The target is an EF-hand domain-containing protein from Acacia crassicarpa, possibly a single domain of it: MPVHGTIPISKPPLNEKTVRELLKKADINGDGNLSKKELKKVFEEMGSNWPKHRTWLCMLNTDSDGDGEISASEMNKLVAYIMKWAYAKC

The starting design is a 123-residue nanobody: QVQLQESGGGLVQAGGSLRLSCAASGQTSSLIVMGWFRQAPGKEREFVALINLRRGSTYYADSVQGRFTISRDNAETTVYLQMNSLKPEDTAVYYCAALVDILYGDFGDYDYWGQGTQVTVSS

Predicted complex (target, then binder):
């Protein structure tokens, strides 16, 4: 897969392991689910200029049942969204 | 390509109501989100209300929550903004905006924009 020169080191995490560690840290109560509030903090830490709106867009993509939380079963989908978003913002 | 046309702006007394419409034309099947932003003189453009065109979920700015309602026409790609209990601080040019890709849509980065419609609320 071609890359135009370099991957910026100062940008949000570029590998899956780092993203999963950030999400695990954000799961304050350790139940394997993420609330909107927890997800908003992740986007704040990753440098989103509009974290609340980014959370809403992310939930549209990721929260299949519309219950306002990201379940453990949706975690792979969430990781994929975050990685794509991080690359797109570069 | 998508074109957005706003209508329904005007002058209204405080406490009154207006309903804005935004009709989308062109390749509208690609649209995922539509909604409204506004800009008052001397201020930055701000978010007002957004709606997901597939599932109908909505997202409102705190300043309009409970007073404004965004909705859509099931038969056409048209969204509406019902504005109730209007205040002088709601005075602005209201812009319709649309998004095709949920990886984007940071502030000011929506894919399509209308030309705007003026809403003026007198005290």
């Amino acid at each position: 897969m071609p890359v135009h020169g370099t991957i910026p080191i100062s940008k949000p995490p570029l590998n899956e392991k780092t993203v999963r560690e950030l999400l695990k840290k954000a799961d304050i109560n350790g139940d394997g689910n993420l609330s909107k509030k927890e997800l908003k903090k992740v986007f704040e830490e990753m440098g989103s200029n509009w974290p609340k709106h980014r959370t809403w867009l992310c939930m549209l993509n990721t929260d299949s049942d519309g219950d306002g939380e990201i379940s453990a079963s949706e975690m792979n989908k969430l990781v994929a969204y975050i990685m794509k978003w991080a690359y797109a913002k570069c | 390509q998508v074109q957005l046309q706003e209508s329904g702006g005007g002058l209204v007394q405080a406490g009154g109501s207006l309903r804005l419409s935004c009709a989308a034309s062109g390749q509208t099947s690609s649209l995922i989100v539509m909604g409204w932003f506004r800009q008052a003189p001397g201020k930055e453009r701000e978010f007002v209300a957004l709606i997901n065109l597939r599932r109908g979920s909505t997202y409102y700015a705190d300043s309009v929550q409970g007073r404004f309602t965004i909705s859509r026409d099931n038969a056409e790609t048209t969204v509406y903004l019902q504005m109730n209990s209007l205040k002088p601080e709601d005075t602005a040019v209201y812009y319709c905006a649309a998004l095709v890709d949920i990886l984007y849509g940071d502030f000011g980065d929506y894919d399509y924009w209308g030309q705007g419609t003026q809403v003026t609320v007198s005290s």

All structures and binding effects here are computed predictions, and experiments might show otherwise. Residues are numbered sequentially along each chain, not by an antibody scheme, and every mutation is in the binder.

The binder's framework lays Phe37 and Phe47 against target Trp50, while its Asp62 pairs with target Lys52. Binder Val33 in CDR1, with Leu50 and Tyr59 in CDR2, gathers around target Trp56. CDR3 holds target Arg54 through backbone hydrogen bonds and a salt bridge, and reaches the target helix bearing Tyr81, Lys84 and Trp85. This design is the first template, meaning the best design so far, on which each mutant is built.

## Mutant 1

Leucine 50 to asparagine, arginine 55 to glutamate and glycine 105 to leucine are predicted to give much weaker binding than the template. No reliable pose emerges. Binder Asn50 probably covers target Trp56 poorly, and binder Glu55 may repel target Asp63, whose backbone the arginine bonds.

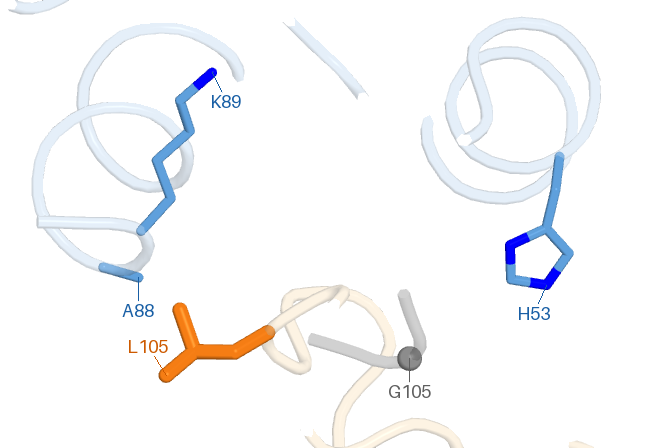
Glycine 105 to leucine, overlaid on the template's pose, with the old residue gray, the new orange, and target His53, Ala88 and Lys89 blue. Each close-up shows one of several predicted models, with close polar atoms joined by dashes; a bond that most other predictions lack is treated as absent in the text.

## Mutant 2

Combining asparagine 52 to phenylalanine, leucine 103 to isoleucine and glycine 105 to tyrosine, this mutant is predicted to bind far less tightly. Its placement is uncertain. The new rings may crowd target Leu60 and His53, which the template meets with Asn52 and the Gly105 backbone.

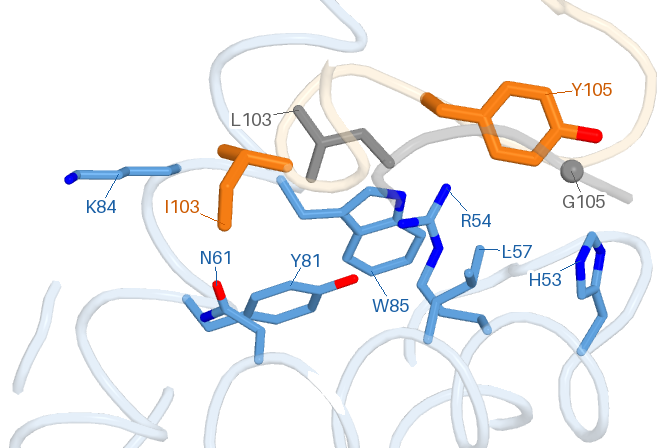
Leucine 103 to isoleucine and glycine 105 to tyrosine, with target His53, Tyr81 and Trp85.

## Mutant 3

Carrying arginine 55 to glycine, serine 57 to asparagine, leucine 103 to asparagine and aspartate 106 to alanine, the binder is expected to attach less firmly. The pose is unresolved, but alanine cannot keep binder Asp106's salt bridge to target Arg54, and binder Asn103 offers target Tyr81 and Trp85 little nonpolar surface.

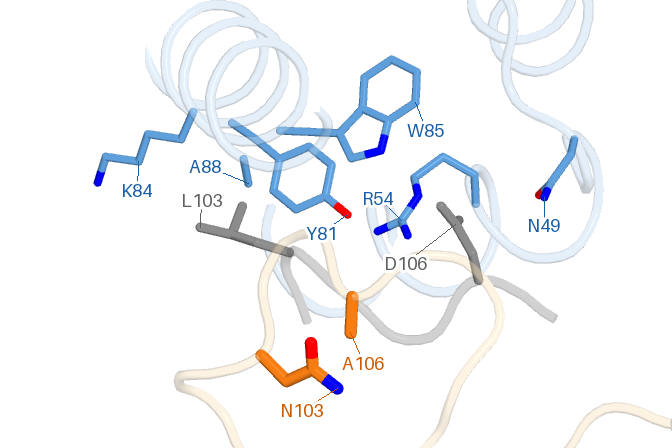
Aspartate 106 to alanine and leucine 103 to asparagine, overlaid on the template's pose near target Arg54, Tyr81 and Trp85.

## Mutant 4

Valine 33 to tryptophan, leucine 50 to threonine, leucine 99 to lysine and tyrosine 104 to valine make for a much worse predicted binder. Without a dependable structure, plausible causes are disrupted packing around target Trp56 and a charge where binder Leu99 meets target Leu57.

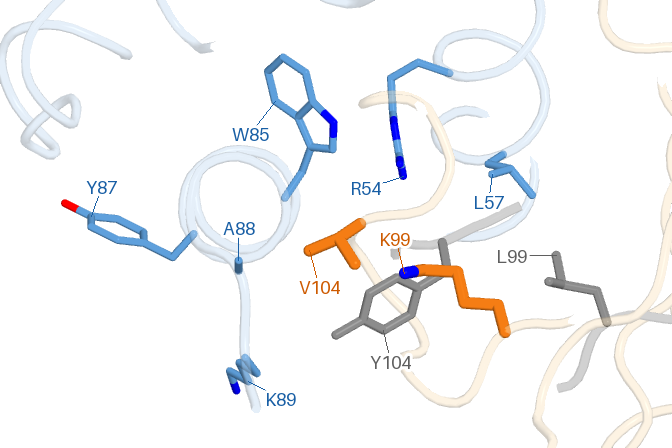
Tyrosine 104 to valine and leucine 99 to lysine, with target Arg54, Leu57 and Ala88.

## Mutant 5

Next come leucine 50 to methionine, arginine 55 to leucine, leucine 99 to phenylalanine and tyrosine 104 to phenylalanine. The predicted call is sharply reduced binding. The geometry is unsettled, though binder Leu55 lacks arginine's hydrogen-bonding side chain, and binder Phe99 may be too bulky beside target Leu57.

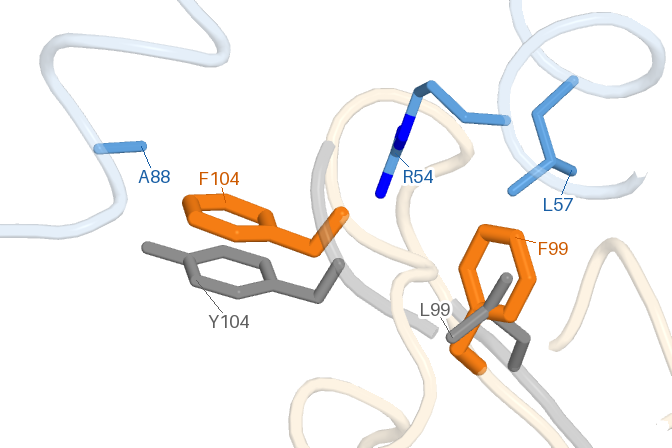
Tyrosine 104 and leucine 99, each to phenylalanine, with target Arg54, Leu57 and Ala88.

## Mutant 6

The computed effect of isoleucine 102 to histidine and leucine 103 to methionine is a reduction in binding. Both original residues rest against target Tyr81. The new contacts cannot be assigned, but a polar ring and a more flexible chain may fit that patch less snugly.

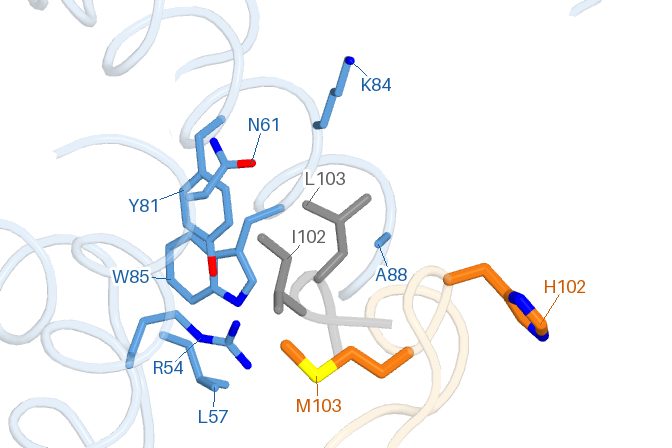
Isoleucine 102 to histidine and leucine 103 to methionine, overlaid on the template's pose near target Asn61, Tyr81 and Trp85.

## Mutant 7

Asparagine 52 to tryptophan, arginine 55 to serine and serine 57 to valine are expected to give much weaker binding. No trustworthy arrangement appears. Tryptophan may not fit beside target Leu60, and serine is probably too short to reach the backbone of target Asp63.

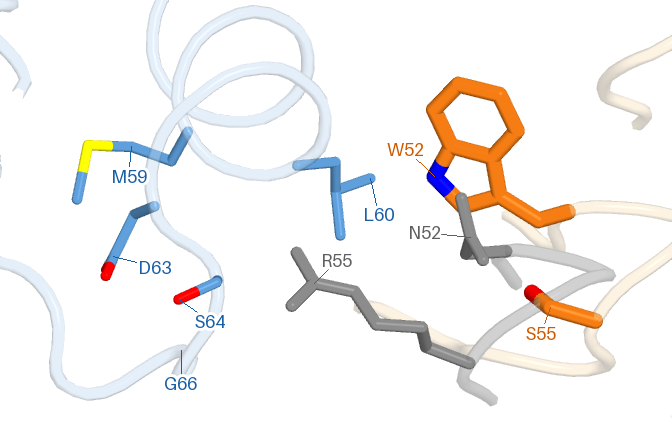
Asparagine 52 to tryptophan and arginine 55 to serine, with target Leu60 and Asp63.

## Mutant 8

With asparagine 52 to serine, isoleucine 102 to leucine, phenylalanine 107 to glycine and glycine 108 to arginine, the mutant is predicted to bind more tightly and becomes the template. Binder Leu102 keeps the backbone bonds to target Arg54 and Tyr81 and still touches target Asn61, but trades packing against target Tyr81 for Leu60.

Binder Ser52 also meets target Leu60, binder Gly107 grazes target Trp50, and binder Arg108 has no lasting contact. Binder Leu99 leaves target Leu57. Repacking around target Leu60 may help, though no single mutation can take the credit.

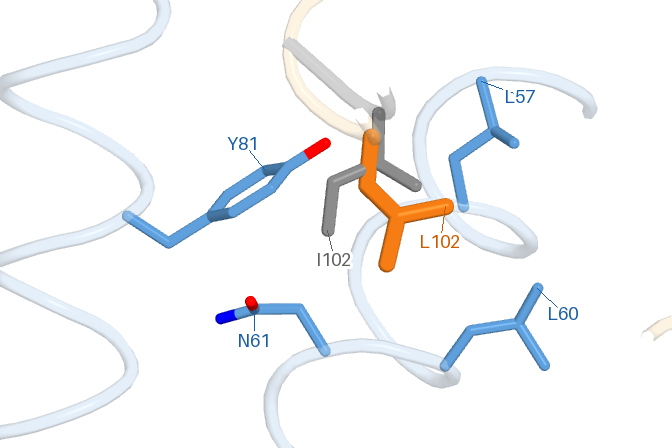
Isoleucine 102 to leucine, with target Leu57, Leu60, Asn61 and Tyr81.

## Mutant 9

Carrying serine 29 to phenylalanine, aspartate 101 to serine and tyrosine 104 to glycine, the binder is expected to attach more firmly, and all three carry forward. Positions 29 and 101 have no stable target contact before or after. Binder Gly104 gives up packing against target Ala88 but keeps the backbone bond to target Arg54.

Binder Asp106 gains a hydrogen bond to target Trp85, and binder Phe37 and Leu99 regain target Trp50 and Leu57, although binder Leu103 loses a backbone bond to target Arg54. Glycine may let CDR3 settle more comfortably.

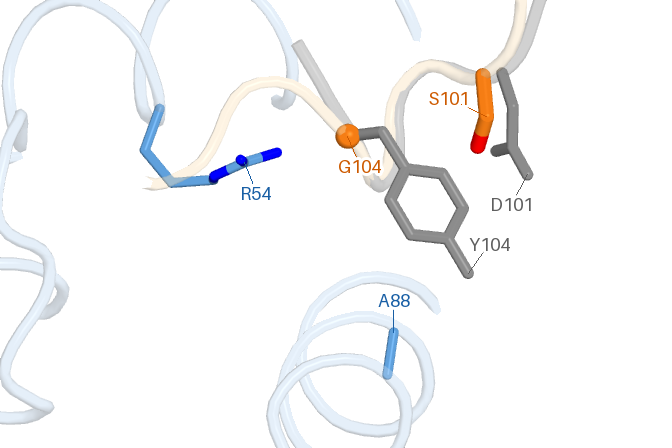
Tyrosine 104 to glycine and aspartate 101 to serine, with target Arg54 and Ala88.

## Mutant 10

Leucine 50 to methionine, tyrosine 59 to isoleucine, leucine 102 to asparagine and glycine 105 to arginine make for a far worse modelled binder. The pose shifts. Position 59 loses target Trp50 and His53, position 102 loses target Leu60, and the new arginine finds no steady partner. Thinner packing plausibly contributes.

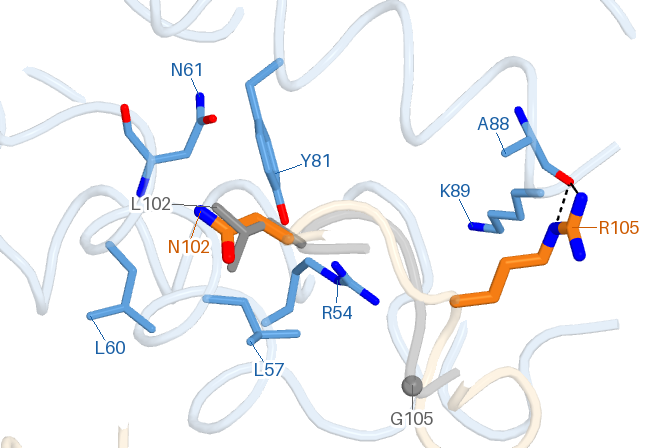
Leucine 102 to asparagine and glycine 105 to arginine, with target Arg54, Leu60 and Asn61.

## Mutant 11

For glycine 105 to glutamine and glycine 107 to aspartate, the predicted call is greatly reduced binding. Yet binder Gln105 makes a backbone bond to target Trp85, and binder Asp107 bonds target Ser48 through Trp50 and pairs with target Arg54. Lost packing may outweigh these gains: binder Phe47, Tyr59 and Leu103 release target Trp50, His53 and Trp85, respectively.

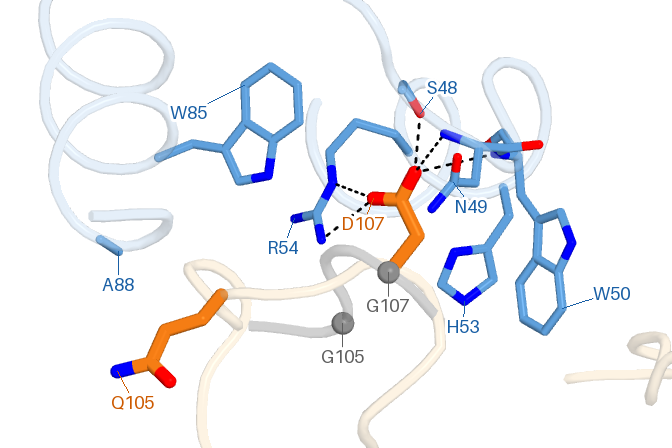
Glycine 107 to aspartate and glycine 105 to glutamine, with the template overlaid on the new pose near target Trp50, Arg54 and Trp85.

## Mutant 12

The computed effect of serine 52 to leucine and glycine 104 to phenylalanine is a large reduction in binding. No convincing complex results, so crowding near target Leu60 and Arg54, which the small residues contact, is only a guess.

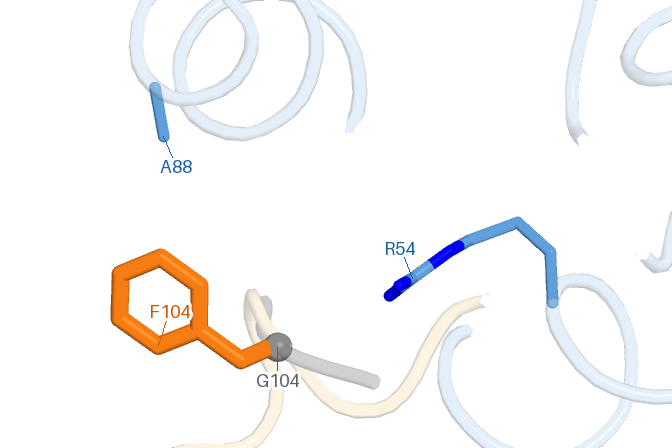
Glycine 104 to phenylalanine, with target Arg54 and Ala88.

## Mutant 13

Glycine 104 to tyrosine and arginine 108 to glycine, both reversions, are expected to give much weaker binding. Tyrosine recovers target Ala88, but position 108 loses the packing against target Trp50 that arginine now makes in the template. Binder Gly107 also loses its backbone bond to target Asn49. The recovered contact apparently cannot compensate.

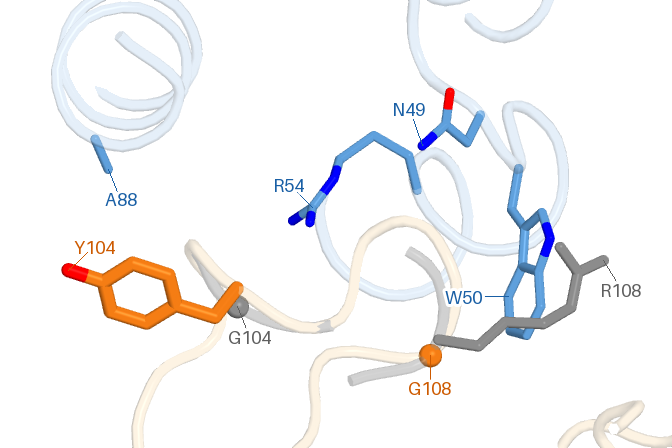
Glycine 104 to tyrosine and arginine 108 to glycine, with target Asn49, Trp50, Arg54 and Ala88.

## Mutant 14

With isoleucine 32 to leucine and aspartate 109 to asparagine, the mutant is predicted to bind more tightly and becomes the template. Neither position touches the target consistently before or after, so the contacts do not explain the gain.

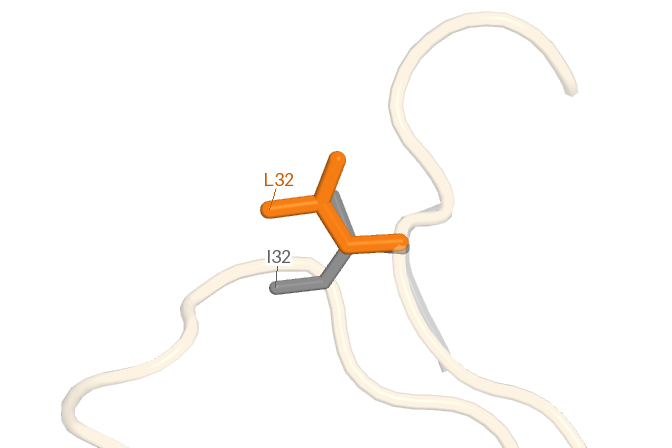
Isoleucine 32 to leucine, with no target residue close enough to draw.

## Mutant 15

Carrying serine 52 to histidine, serine 57 to arginine and tyrosine 59 to glycine, the binder is expected to attach far less firmly. Histidine and arginine both lie against target Leu60. Glycine, however, only brushes target Trp56, where tyrosine spans target Trp50, Lys52, His53 and Trp56. Losing that ring is probably costly.

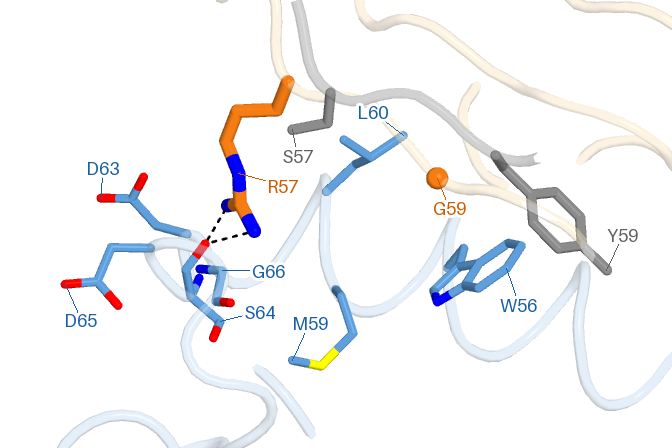
Tyrosine 59 to glycine and serine 57 to arginine, with target Trp56, Leu60 and Asp63.

## Mutant 16

Serine 52 to glycine, leucine 102 to arginine and glycine 105 to glutamine make for a much worse predicted binder. Binder Arg102 hydrogen-bonds target Asn61 but loses the backbone bond to target Arg54, which binder Gln105 merely skims. Positions 52 and 102 both stop packing against target Leu60, perhaps leaving it too exposed.

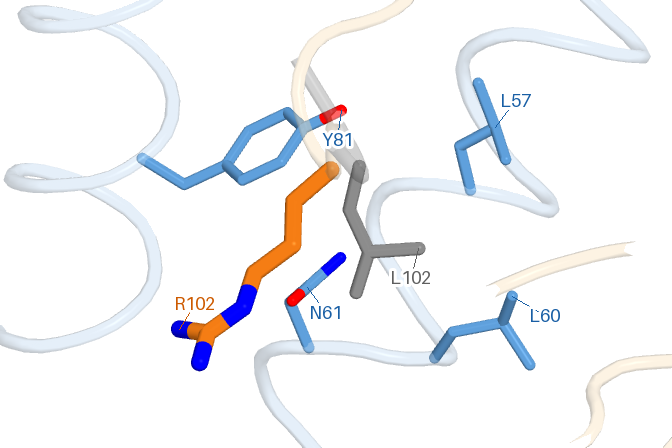
Leucine 102 to arginine, with target Leu60, Asn61 and Tyr81.

## Mutant 17

Here the mutations are serine 52 to valine, serine 57 to methionine, leucine 102 to phenylalanine and aspartate 106 to asparagine. The predicted call is severely reduced binding. The new hydrophobic residues all reach target Leu60, but neutral binder Asn106 forfeits the salt bridge to target Arg54. Binder Val33, Phe47 and Arg55 also lose contacts, suggesting that the added bulk disturbs the wider fit.

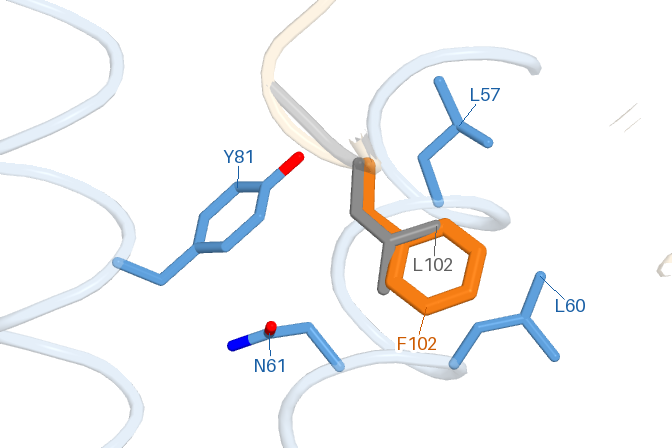
Leucine 102 to phenylalanine, with target Leu60, Asn61 and Tyr81.

## Mutant 18

The computed effect of serine 52 to threonine, leucine 103 to histidine and aspartate 106 to serine is a large reduction in binding. Threonine adds packing against target Trp56, and histidine keeps leucine's partners. Binder Ser106 loses both the salt bridge to target Arg54 and the hydrogen bond to target Trp85, a plausible but unisolated cause.

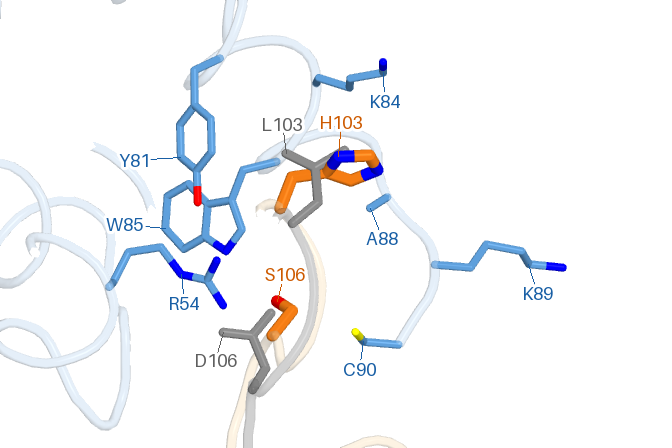
Leucine 103 to histidine and aspartate 106 to serine, with target Arg54, Tyr81 and Trp85.

## The resulting design

Mutant 14, which also carries the mutations of mutants 8 and 9, is the best overall. It has a confidently modelled interface and is predicted to bind far better than the start.

Its sequence: QVQLQESGGGLVQAGGSLRLSCAASGQTFSLLVMGWFRQAPGKEREFVALISLRRGSTYYADSVQGRFTISRDNAETTVYLQMNSLKPEDTAVYYCAALVSLLGGDGRNYDYWGQGTQVTVSS

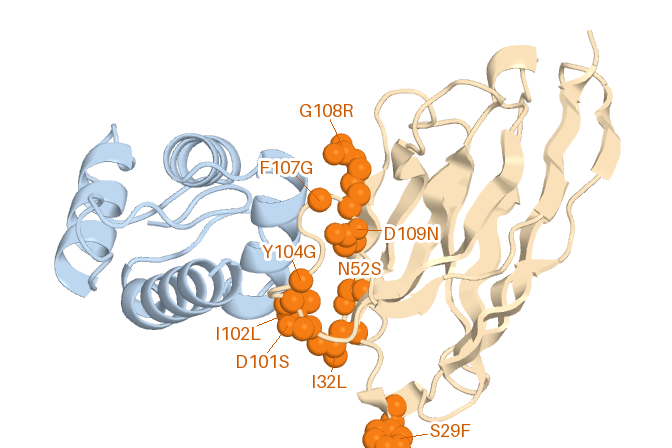
The final complex, with the target pale blue, the binder pale orange and side chains that differ from the start as orange spheres.

Every mutant combines mutations, so preferences at single positions remain inferences. The predictions favor nonpolar and aromatic cover for the target's tryptophans: binder Val33 and Leu50 on target Trp56, binder Phe37 and Phe47 on target Trp50, and binder Tyr59 across both. Binder Arg108 also lies against target Trp50. Leucines at binder positions 99, 102 and 103 suit target Leu57, Leu60 and the Tyr81 to Trp85 patch, respectively.

Among polar contacts, they favor binder Asp106 for target Arg54 and Trp85, binder Arg55 for the backbone around target Asp63, and a small serine at binder position 52. Binder Asp62 and Tyr110 hold target Lys52 and His53 but are untested. In CDR3, the predictions favor glycine at 104, 105 and 107. They disfavor enlarging those glycines, neutralizing position 106, removing the ring at 59, and gaining polar contacts at the expense of existing packing.